# Nanobody designs against peptidoglycan-associated lipoprotein

The target was peptidoglycan-associated lipoprotein from unclassified Deltaproteobacteria, possibly a single domain of it.

Target sequence: MKKQSLLVVAVTCLALVSACSQQQKKPKTALKTIHFDYDKSNIKSDAAAILKDNATWMQNNSKKSVTIEGHCDERGSFEYNIALGDRRARSAESYLQNLGVSSSRLNTVSYGEEKPVATCHDESCWWQNRRDDFVAK

Starting nanobody (VHH), numbered sequentially along the chain: QVQLQESGGGLVQAGGSLRLSCAASAAGFIADFMGWYRQAPGKERAAAAAALTSGSTYAADSVKGRFTISRDNAKNTVYLQMNSLKPEDTAVYYCAAFRLDLGPAVYWGQGTQVTVSS

Structure prediction before any mutation:
């Protein structure tokens, strides 16, 4: 361990002892989904925070590869939504690569509108489908 | 402007194979979507197969297992390997390309005829 890492660990260990019962964050045992605004593929601040957590998971699970699955809500043509889903998956891929994840450990696929997680026909379902899923292999 | 040039169509006996290719003519153009549509006489144009920049591919159920699409991003070219051809596959095959940044329009090729005789 680096000297700076040991100092940070010692300080955080003391802080964790004094705050242990209040701030027990769950370990990351699965990769988390990110979501997008309508017709967008940019990584917003909430998605960026999740991608940092996913990158940490991948650093702690170095034998795993991850497939990034891009998805859209039902609005739009097949070719539009397949292309948008691909852009969403590639946006997350680029972000993870910039966080130091090797390109050999990342794959992308787009499902467009074809694999919804919610099927009603308004925003209460559509926001849930505008997403990237992360599947460990 | 992007222009698409199809090649590889023709006449083939049922059970035979053809390989279509389509090249996009524009330096630096990389489509988000390149694919093949087909139109039989008296029917609507329908998607057959597509390939994305990522390398992901999609095929209509009617052609799964028989048609294989591949893509060379460096050459801006998409290929359709068509095996186990049936008379029902007879159609004009159109190359299509789409790029989100360039607006909603799909770029179309002029089409290549595929005829499968029984």
């Amino acid at each position: 361990m680096k000297k700076q890492s040991l100092l940070v660990v010692a300080v955080t260990c003391l802080a964790l002892v004094s705050a242990c019962s209040q701030q027990q964050k769950k370990p990351k045992t699965a990769l988390k989904t990110i979501h997008f605004d309508y017709d967008k593929s940019n990584i917003k601040s909430d998605a960026a925070a999740i991608l940092k957590d996913n990158a940490t998971w991948m650093q702690n699970n170095s034998k795993k590869s991850v497939t990034i699955e891009g998805h859209c809500d039902e609005r739009g043509s097949f070719e539009y939504n397949i292309a948008l889903g691909d852009r969403r998956a590639r946006s997350a891929e680029s972000y993870l690569q910039n966080l130091g994840v090797s390109s050999s450990r990342l794959n992308t696929v787009s499902y467009g509108e074809e694999k919804p997680v919610a099927t009603c026909h308004d925003e209460s379902c559509w926001w849930q489908n505008r997403r990237d899923d992360f599947v460990a292999k | 402007q992007v222009q698409l040039q199809e090649s590889g169509g023709g006449l083939v006996q049922a059970g035979g194979s053809l390989r279509l290719s389509c090249a996009a003519s524009a330096a630096g153009f990389i489509a988000d979507f390149m694919g093949w549509y087909r139109q039989a006489p008296g029917k609507e144009r329908a998607a057959a197969a597509a390939a994305l920049t990522s390398g992901s591919t999609y095929a209509a159920d009617s052609v799964k297992g028989r048609f294989t699409i591949s893509r060379d991003n460096a050459k801006n070219t998409v290929y359709l390997q068509m095996n186990s051809l049936k008379p029902e596959d007879t159609a004009v095959y159109y190359c299509a390309a789409f790029r989100l940044d360039l607006g909603p329009a799909v770029y179309w090729g002029q089409g290549t005829q595929v005829t499968v005789s029984s």

The structures here were modeled rather than measured, so every effect on binding is a prediction.

## CDR3 positions 98 and 100

The first design changed the nanobody's CDR3 with Phe98→Leu, which the calculation strongly favored. The starting nanobody had no reliable placement on the target, whereas this one settled with Leu98 against the target's helical residues Glu79 and Tyr80. A smaller, branched side chain may fit there more easily than a rigid ring, though there were no earlier contacts to compare. This became the working design.

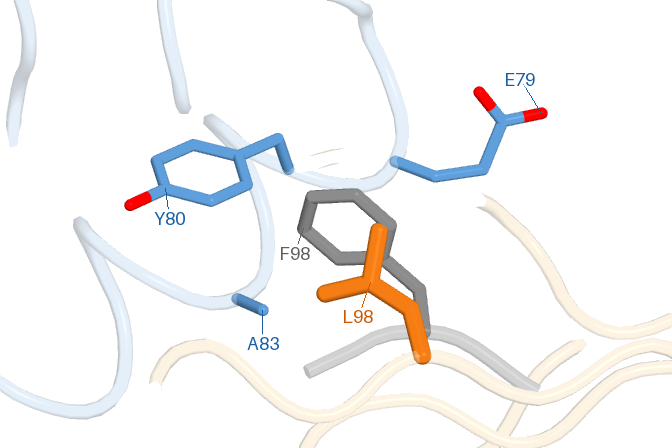
Phe98→Leu near target Glu79, Tyr80 and Ala83, with the old binder laid onto the new pose, the old side chain in gray, the new one in orange and target residues in blue. Each close-up shows one of several predicted models, with close polar atoms joined by dashes; the description keeps to bonds found in a majority of the models.

Leu100→Gln, in the same loop, was heavily disfavored. Leu100 had rested against target Tyr80, Ala83, Leu84 and Arg87, and with glutamine the model could no longer place the nanobody with confidence. That patch offers mostly nonpolar surface, where a polar amide would probably give up water for little return.

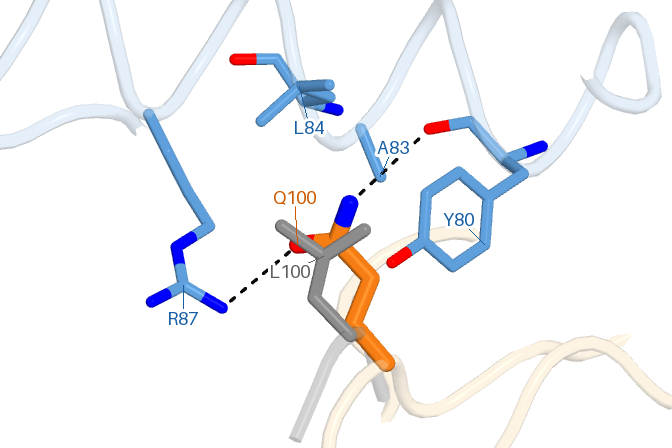
Leu100→Gln with target Tyr80, Ala83, Leu84 and Arg87.

## CDR2 and CDR1 along the helical face

The calculation disfavored Ser54→Tyr in CDR2. The binder's serine had hydrogen-bonded to target Asp86 through both backbone and side chain while lying against Arg90. Tyrosine kept only the Arg90 contact, suggesting that the small residue mattered for reaching Asp86.

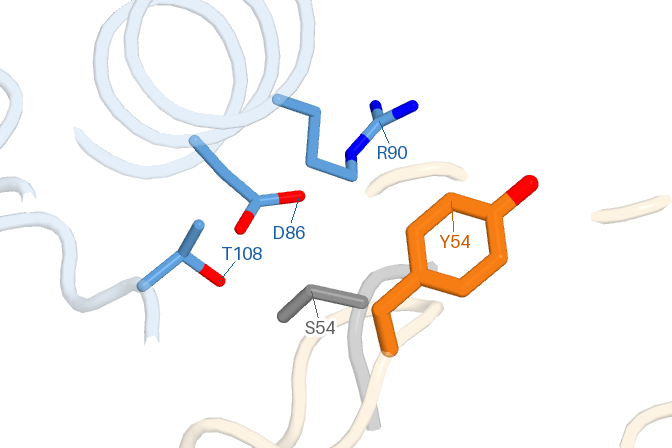
Ser54→Tyr with target Asp86, Arg90 and Thr108.

In CDR1, Phe33→Ile was disfavored by a wide margin. The phenyl ring had covered target Glu79 and Ile82, and without it no dependable binding mode emerged. Isoleucine is also hydrophobic, so the ring's reach and flat face were probably what counted.

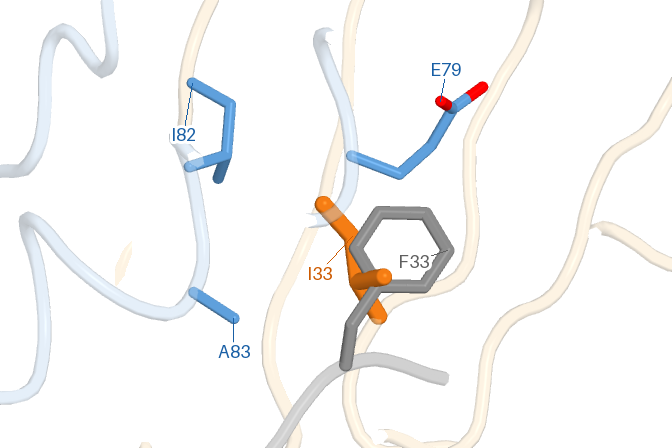
Phe33→Ile with target Glu79, Ile82 and Ala83.

Ala59→Leu in CDR2 was neither favored nor disfavored. Neither residue made consistent contact with the target, so the extra bulk had no evident partner. The working design kept alanine.

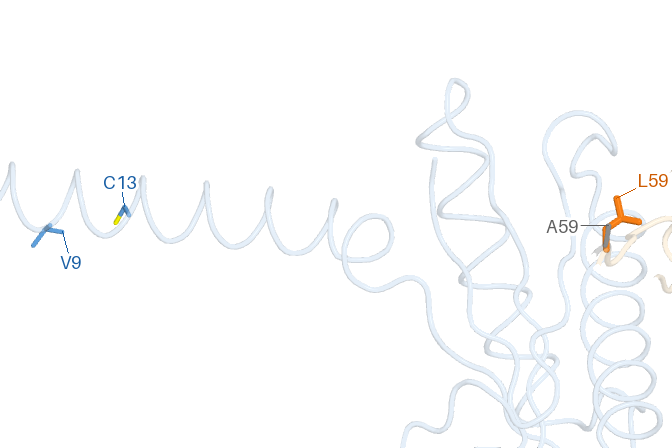
Ala59→Leu with target Val9 and Cys13.

Next door, Tyr58→Glu was disfavored by the calculation. Tyrosine had leaned on target Ile82 and hydrogen-bonded to the backbone of Ser110, in a strand. Glutamate held neither contact, and its charged end would be a poor partner for the nonpolar isoleucine.

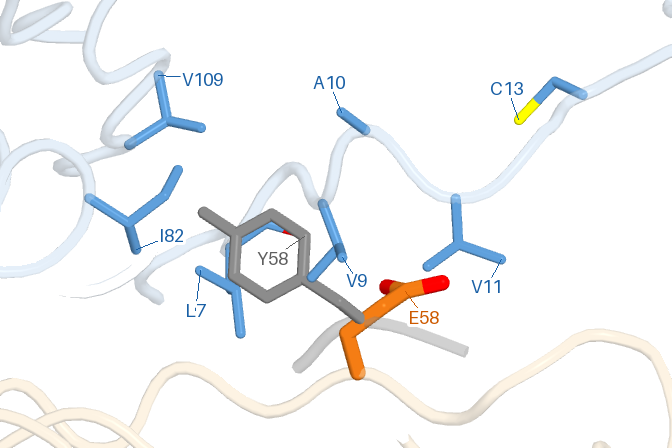
Tyr58→Glu with target residues including Val9, Ala10, Ile82 and Val109.

## Loop contacts around Tyr80, Arg87 and Arg90

Back in CDR3, the calculation strongly disfavored Leu100→Phe. Leucine's contacts with target Tyr80, Ala83, Leu84 and Arg87 gave way to an uncertain placement of the whole nanobody. Since phenylalanine is nonpolar too, this patch seemed to select for shape as well as hydrophobicity.

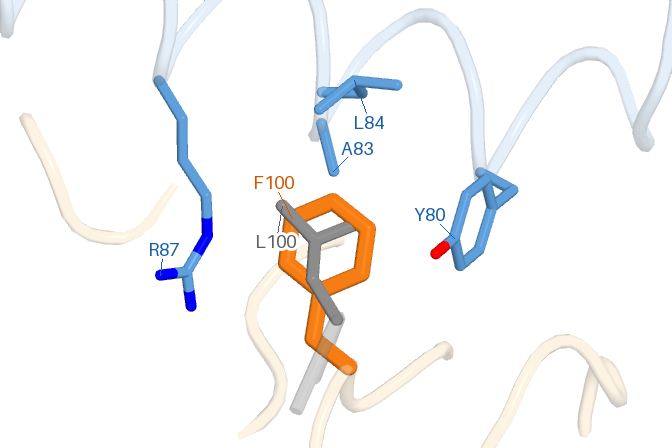
Leu100→Phe with target Tyr80, Ala83, Leu84 and Arg87.

Thr53→Leu in CDR2 was favored by the calculation. Both residues lay against target Arg90, so no new partner explained the gain. Leucine may simply cover the aliphatic stem of the arginine better than the short, polar threonine. The working design now carried Leu53 and Leu98.

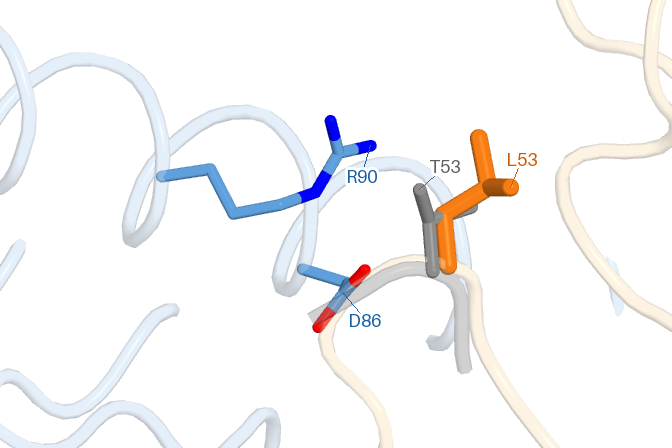
Thr53→Leu with target Asp86 and Arg90.

The CDR3 change Pro104→Leu was sharply disfavored. Leucine touched target Tyr80 just as proline had, so the contacts did not explain the result. One possibility is that proline's constrained backbone helped hold the loop in shape.

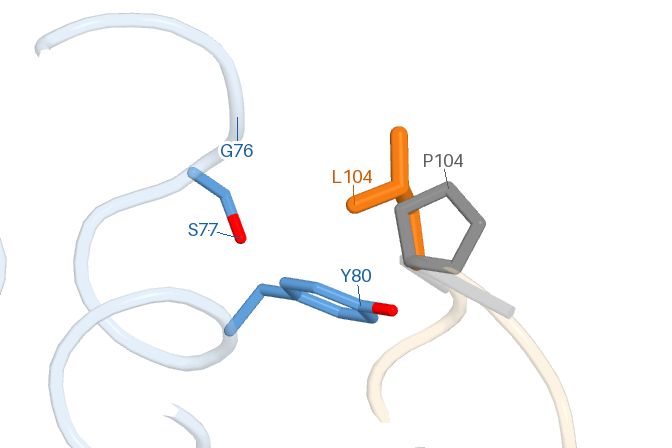
Pro104→Leu with target Gly76, Ser77 and Tyr80.

Leu100→Asp was also strongly disfavored. The model lost its settled pose, and with it leucine's packing against target Tyr80, Ala83, Leu84 and Arg87. Aspartate might in principle pair with Arg87, but it would bring a charge onto an otherwise largely nonpolar patch. With amide, aromatic and acidic replacements all faring poorly, the site appeared to need a leucine-like aliphatic group.

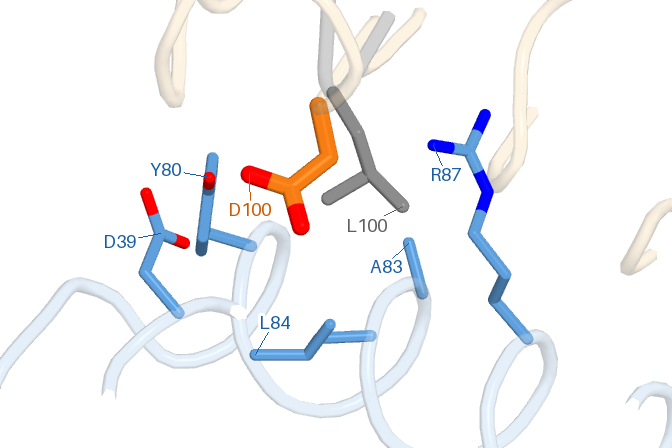
Leu100→Asp laid onto the earlier design's pose, with target Asp39, Tyr80, Ala83, Leu84 and Arg87.

## The three loops and the strand edge

One design combined Asp32→Val in CDR1 with Leu53→Arg and Ser54→Glu in CDR2, and the calculation heavily disfavored it. Asp32 had formed a salt bridge with target Arg87, Leu53 had rested on Arg90, and Ser54 had hydrogen-bonded to Asp86. The variant had no trustworthy pose. It removed a charge pair and could have put like charges near both Arg90 and Asp86, but the loss could not be assigned to any one change.

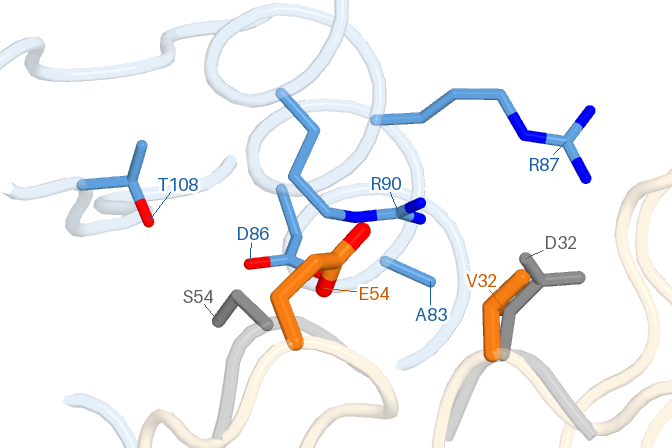
Ser54→Glu and Asp32→Val laid onto the earlier design's pose, with target Ala83, Asp86, Arg87, Arg90 and Thr108.

Together, Leu53→Thr and Ser56→Gln in CDR2 and Leu98→Met in CDR3 were disfavored. Thr53 still met target Arg90, and Met98 still met Glu79 and Tyr80. Position 56 traded a hydrogen bond to the backbone of target Thr108 for one to the backbone of Ser110, and gained packing on Val109 and Ser110.

Elsewhere, the binder's Val106 lost contact with Glu79, and its Arg99 came close to the like-charged target Arg87. Returning to Thr53 undid an earlier gain and plausibly contributed, although this design did not separate the effects.

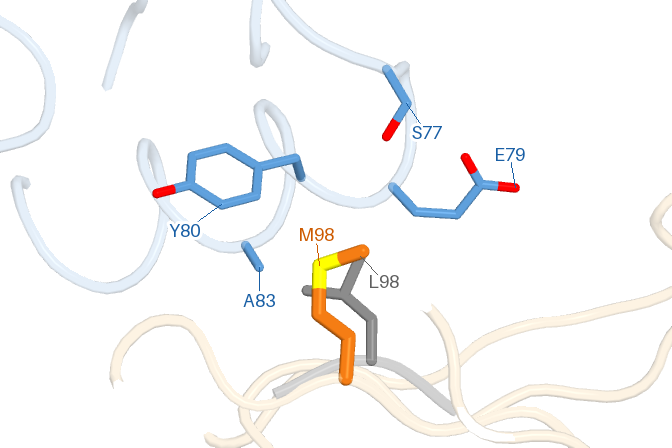
Leu98→Met with target Ser77, Glu79, Tyr80 and Ala83.

The next design joined Ser56→Glu and Tyr58→Leu in CDR2 with Arg99→Ser in CDR3, and the calculation favored it. Glu56 exchanged serine's hydrogen bond to the target's Thr108 backbone for one to the Ser110 backbone and lay against Val109, although it also sat near the like-charged Asp86. Leu58 gave up tyrosine's bond to Ser110 but kept the Ile82 contact that glutamate at 58 had lost. Neither arginine nor serine at 99 touched the target consistently.

Position 56 may have taken over the link to the strand while leucine preserved the nonpolar contact, and removing Arg99 may have helped near the target's arginines. None of these changes was tested alone, and all three passed into the working design.

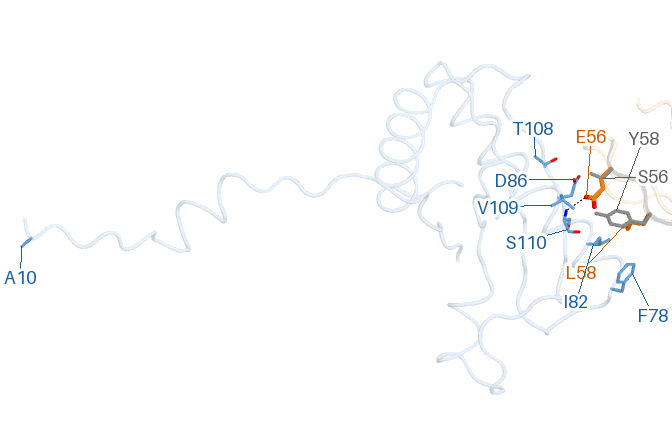
Ser56→Glu and Tyr58→Leu with target residues including Ile82, Asp86, Thr108, Val109 and Ser110.

## CDR2 around Asp86

Ser54→Asp was strongly disfavored by the calculation. Aspartate stayed against target Arg90 and found a hydrogen bond to Thr108, but it lost serine's bonds to Asp86 and put a negative charge beside that acid. The binder's Asp32 also lost a salt bridge to Arg90, and Leu53 lost its contact with the same arginine. The disturbance thus appeared to spread beyond the changed residue.

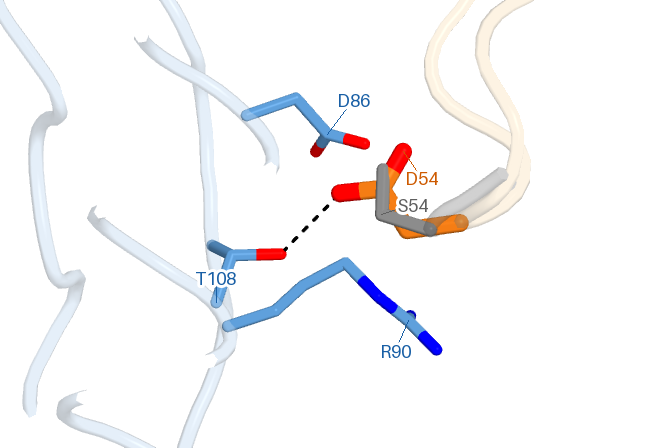
Ser54→Asp with target Asp86, Arg90 and Thr108.

The calculation was essentially indifferent to Leu53→Tyr. Tyrosine lay on target Arg90 as leucine had, and added a hydrogen bond from its backbone to Asp86 without a net benefit. Either sizable side chain seemed able to cover the arginine, and Leu53 stayed.

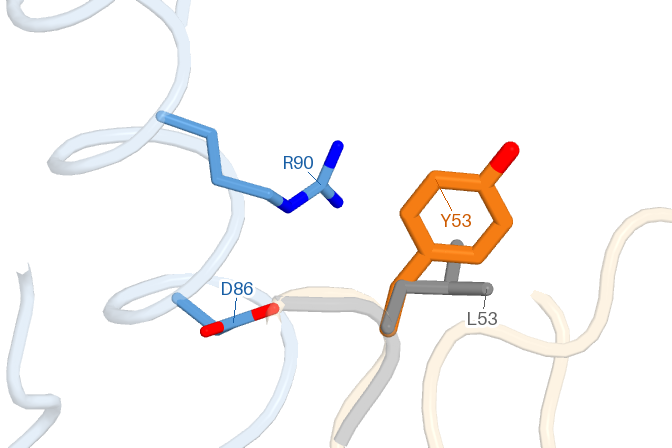
Leu53→Tyr with target Asp86 and Arg90.

Ser54→Glu, now made alone, was disfavored. Glutamate remained against target Arg90 and hydrogen-bonded to it through the backbone, but the bonds to Asp86 disappeared. Binder residues Asp32 and Leu53 again lost their hold on Arg90. Tyrosine, aspartate and glutamate had all given up serine's bonding to Asp86, the likeliest shared cause. Aspartate may have cost most because its charge sat close to that acid.

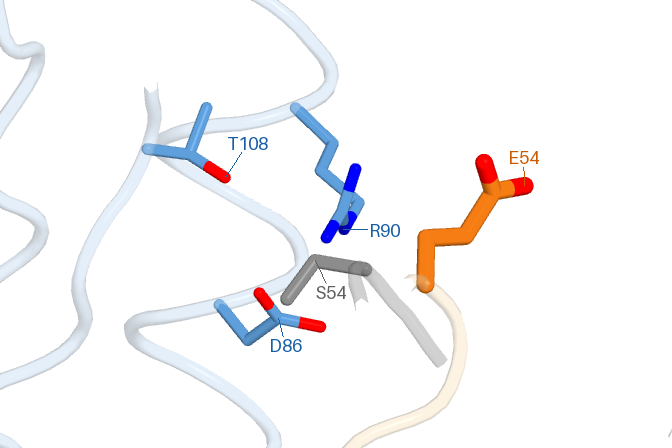
Ser54→Glu with target Asp86, Arg90 and Thr108.

Leu52→Phe, also in CDR2, was disfavored by a large margin. Leucine had fitted against both target Ile82 and Asp86, whereas phenylalanine touched only Ile82. In addition, the binder's Phe33 came away from Ile82 and its Val106 from Glu79. The larger ring may have wedged neighboring parts of the interface apart.

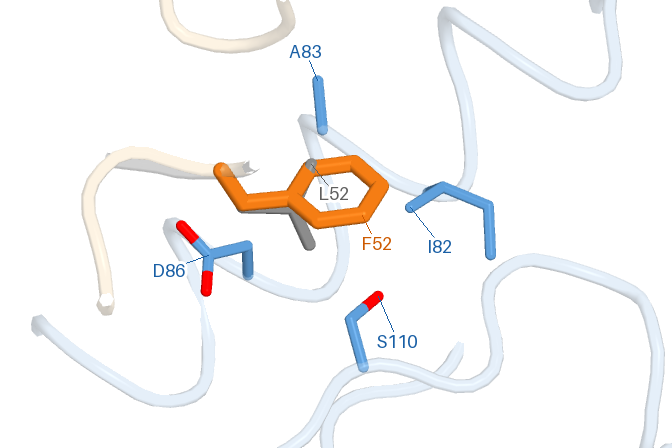
Leu52→Phe with target Ile82, Ala83, Asp86 and Ser110.

## CDR1 position 31

Ala31→Met left the calculation's verdict about the same. Neither side chain engaged the target in a sustained way, so the longer methionine had nothing evident to gain. Alanine was retained.

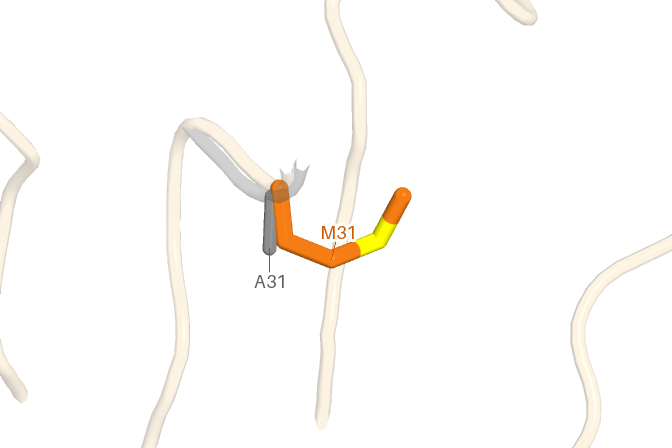
Ala31→Met, with no target residue near enough to be drawn.

## The complex and the target's preferences

The best design overall carried Thr53→Leu, Ser56→Glu, Tyr58→Leu, Phe98→Leu and Arg99→Ser. The calculation strongly favored it over the starting nanobody and modeled its interface with confidence.

Final sequence: QVQLQESGGGLVQAGGSLRLSCAASAAGFIADFMGWYRQAPGKERAAAAAALLSGETLAADSVKGRFTISRDNAKNTVYLQMNSLKPEDTAVYYCAALSLDLGPAVYWGQGTQVTVSS

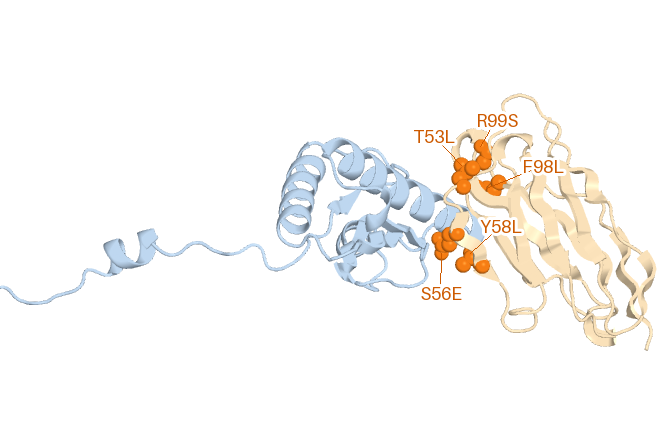
The whole final complex, with the target in pale blue, the binder in pale orange and side chains that differ from the start as orange spheres.

The predictions favored closely fitted nonpolar side chains along the target's helical face. Binder Leu98 lay on Glu79 and Tyr80, while Leu100 covered Tyr80, Ala83, Leu84 and Arg87. Leu52, Phe33 and Leu58 gathered around Ile82. Shape appeared to matter at these sites, since leucine was preferred to phenylalanine at 52, 98 and 100, while 33 needed its ring. Proline was preferred to leucine at 104.

At the polar end, the predictions favored a small serine at binder position 54 to bond with target Asp86, and leucine or tyrosine at 53 to cover Arg90. The final model also paired binder Asp32 with Arg87 and Arg90, and Asp101 with Arg87. Binder Glu56 reached the strand at Val109 and Ser110, while Val106 and the framework residue Tyr37 met Glu79. These contacts were not tested by single changes.

Enlarging binder positions 31 and 59 brought no predicted benefit. The predictions argued against polar or aromatic residues at 100, an acid or a bulky ring at 54, glutamate at 58, and a ring at 52.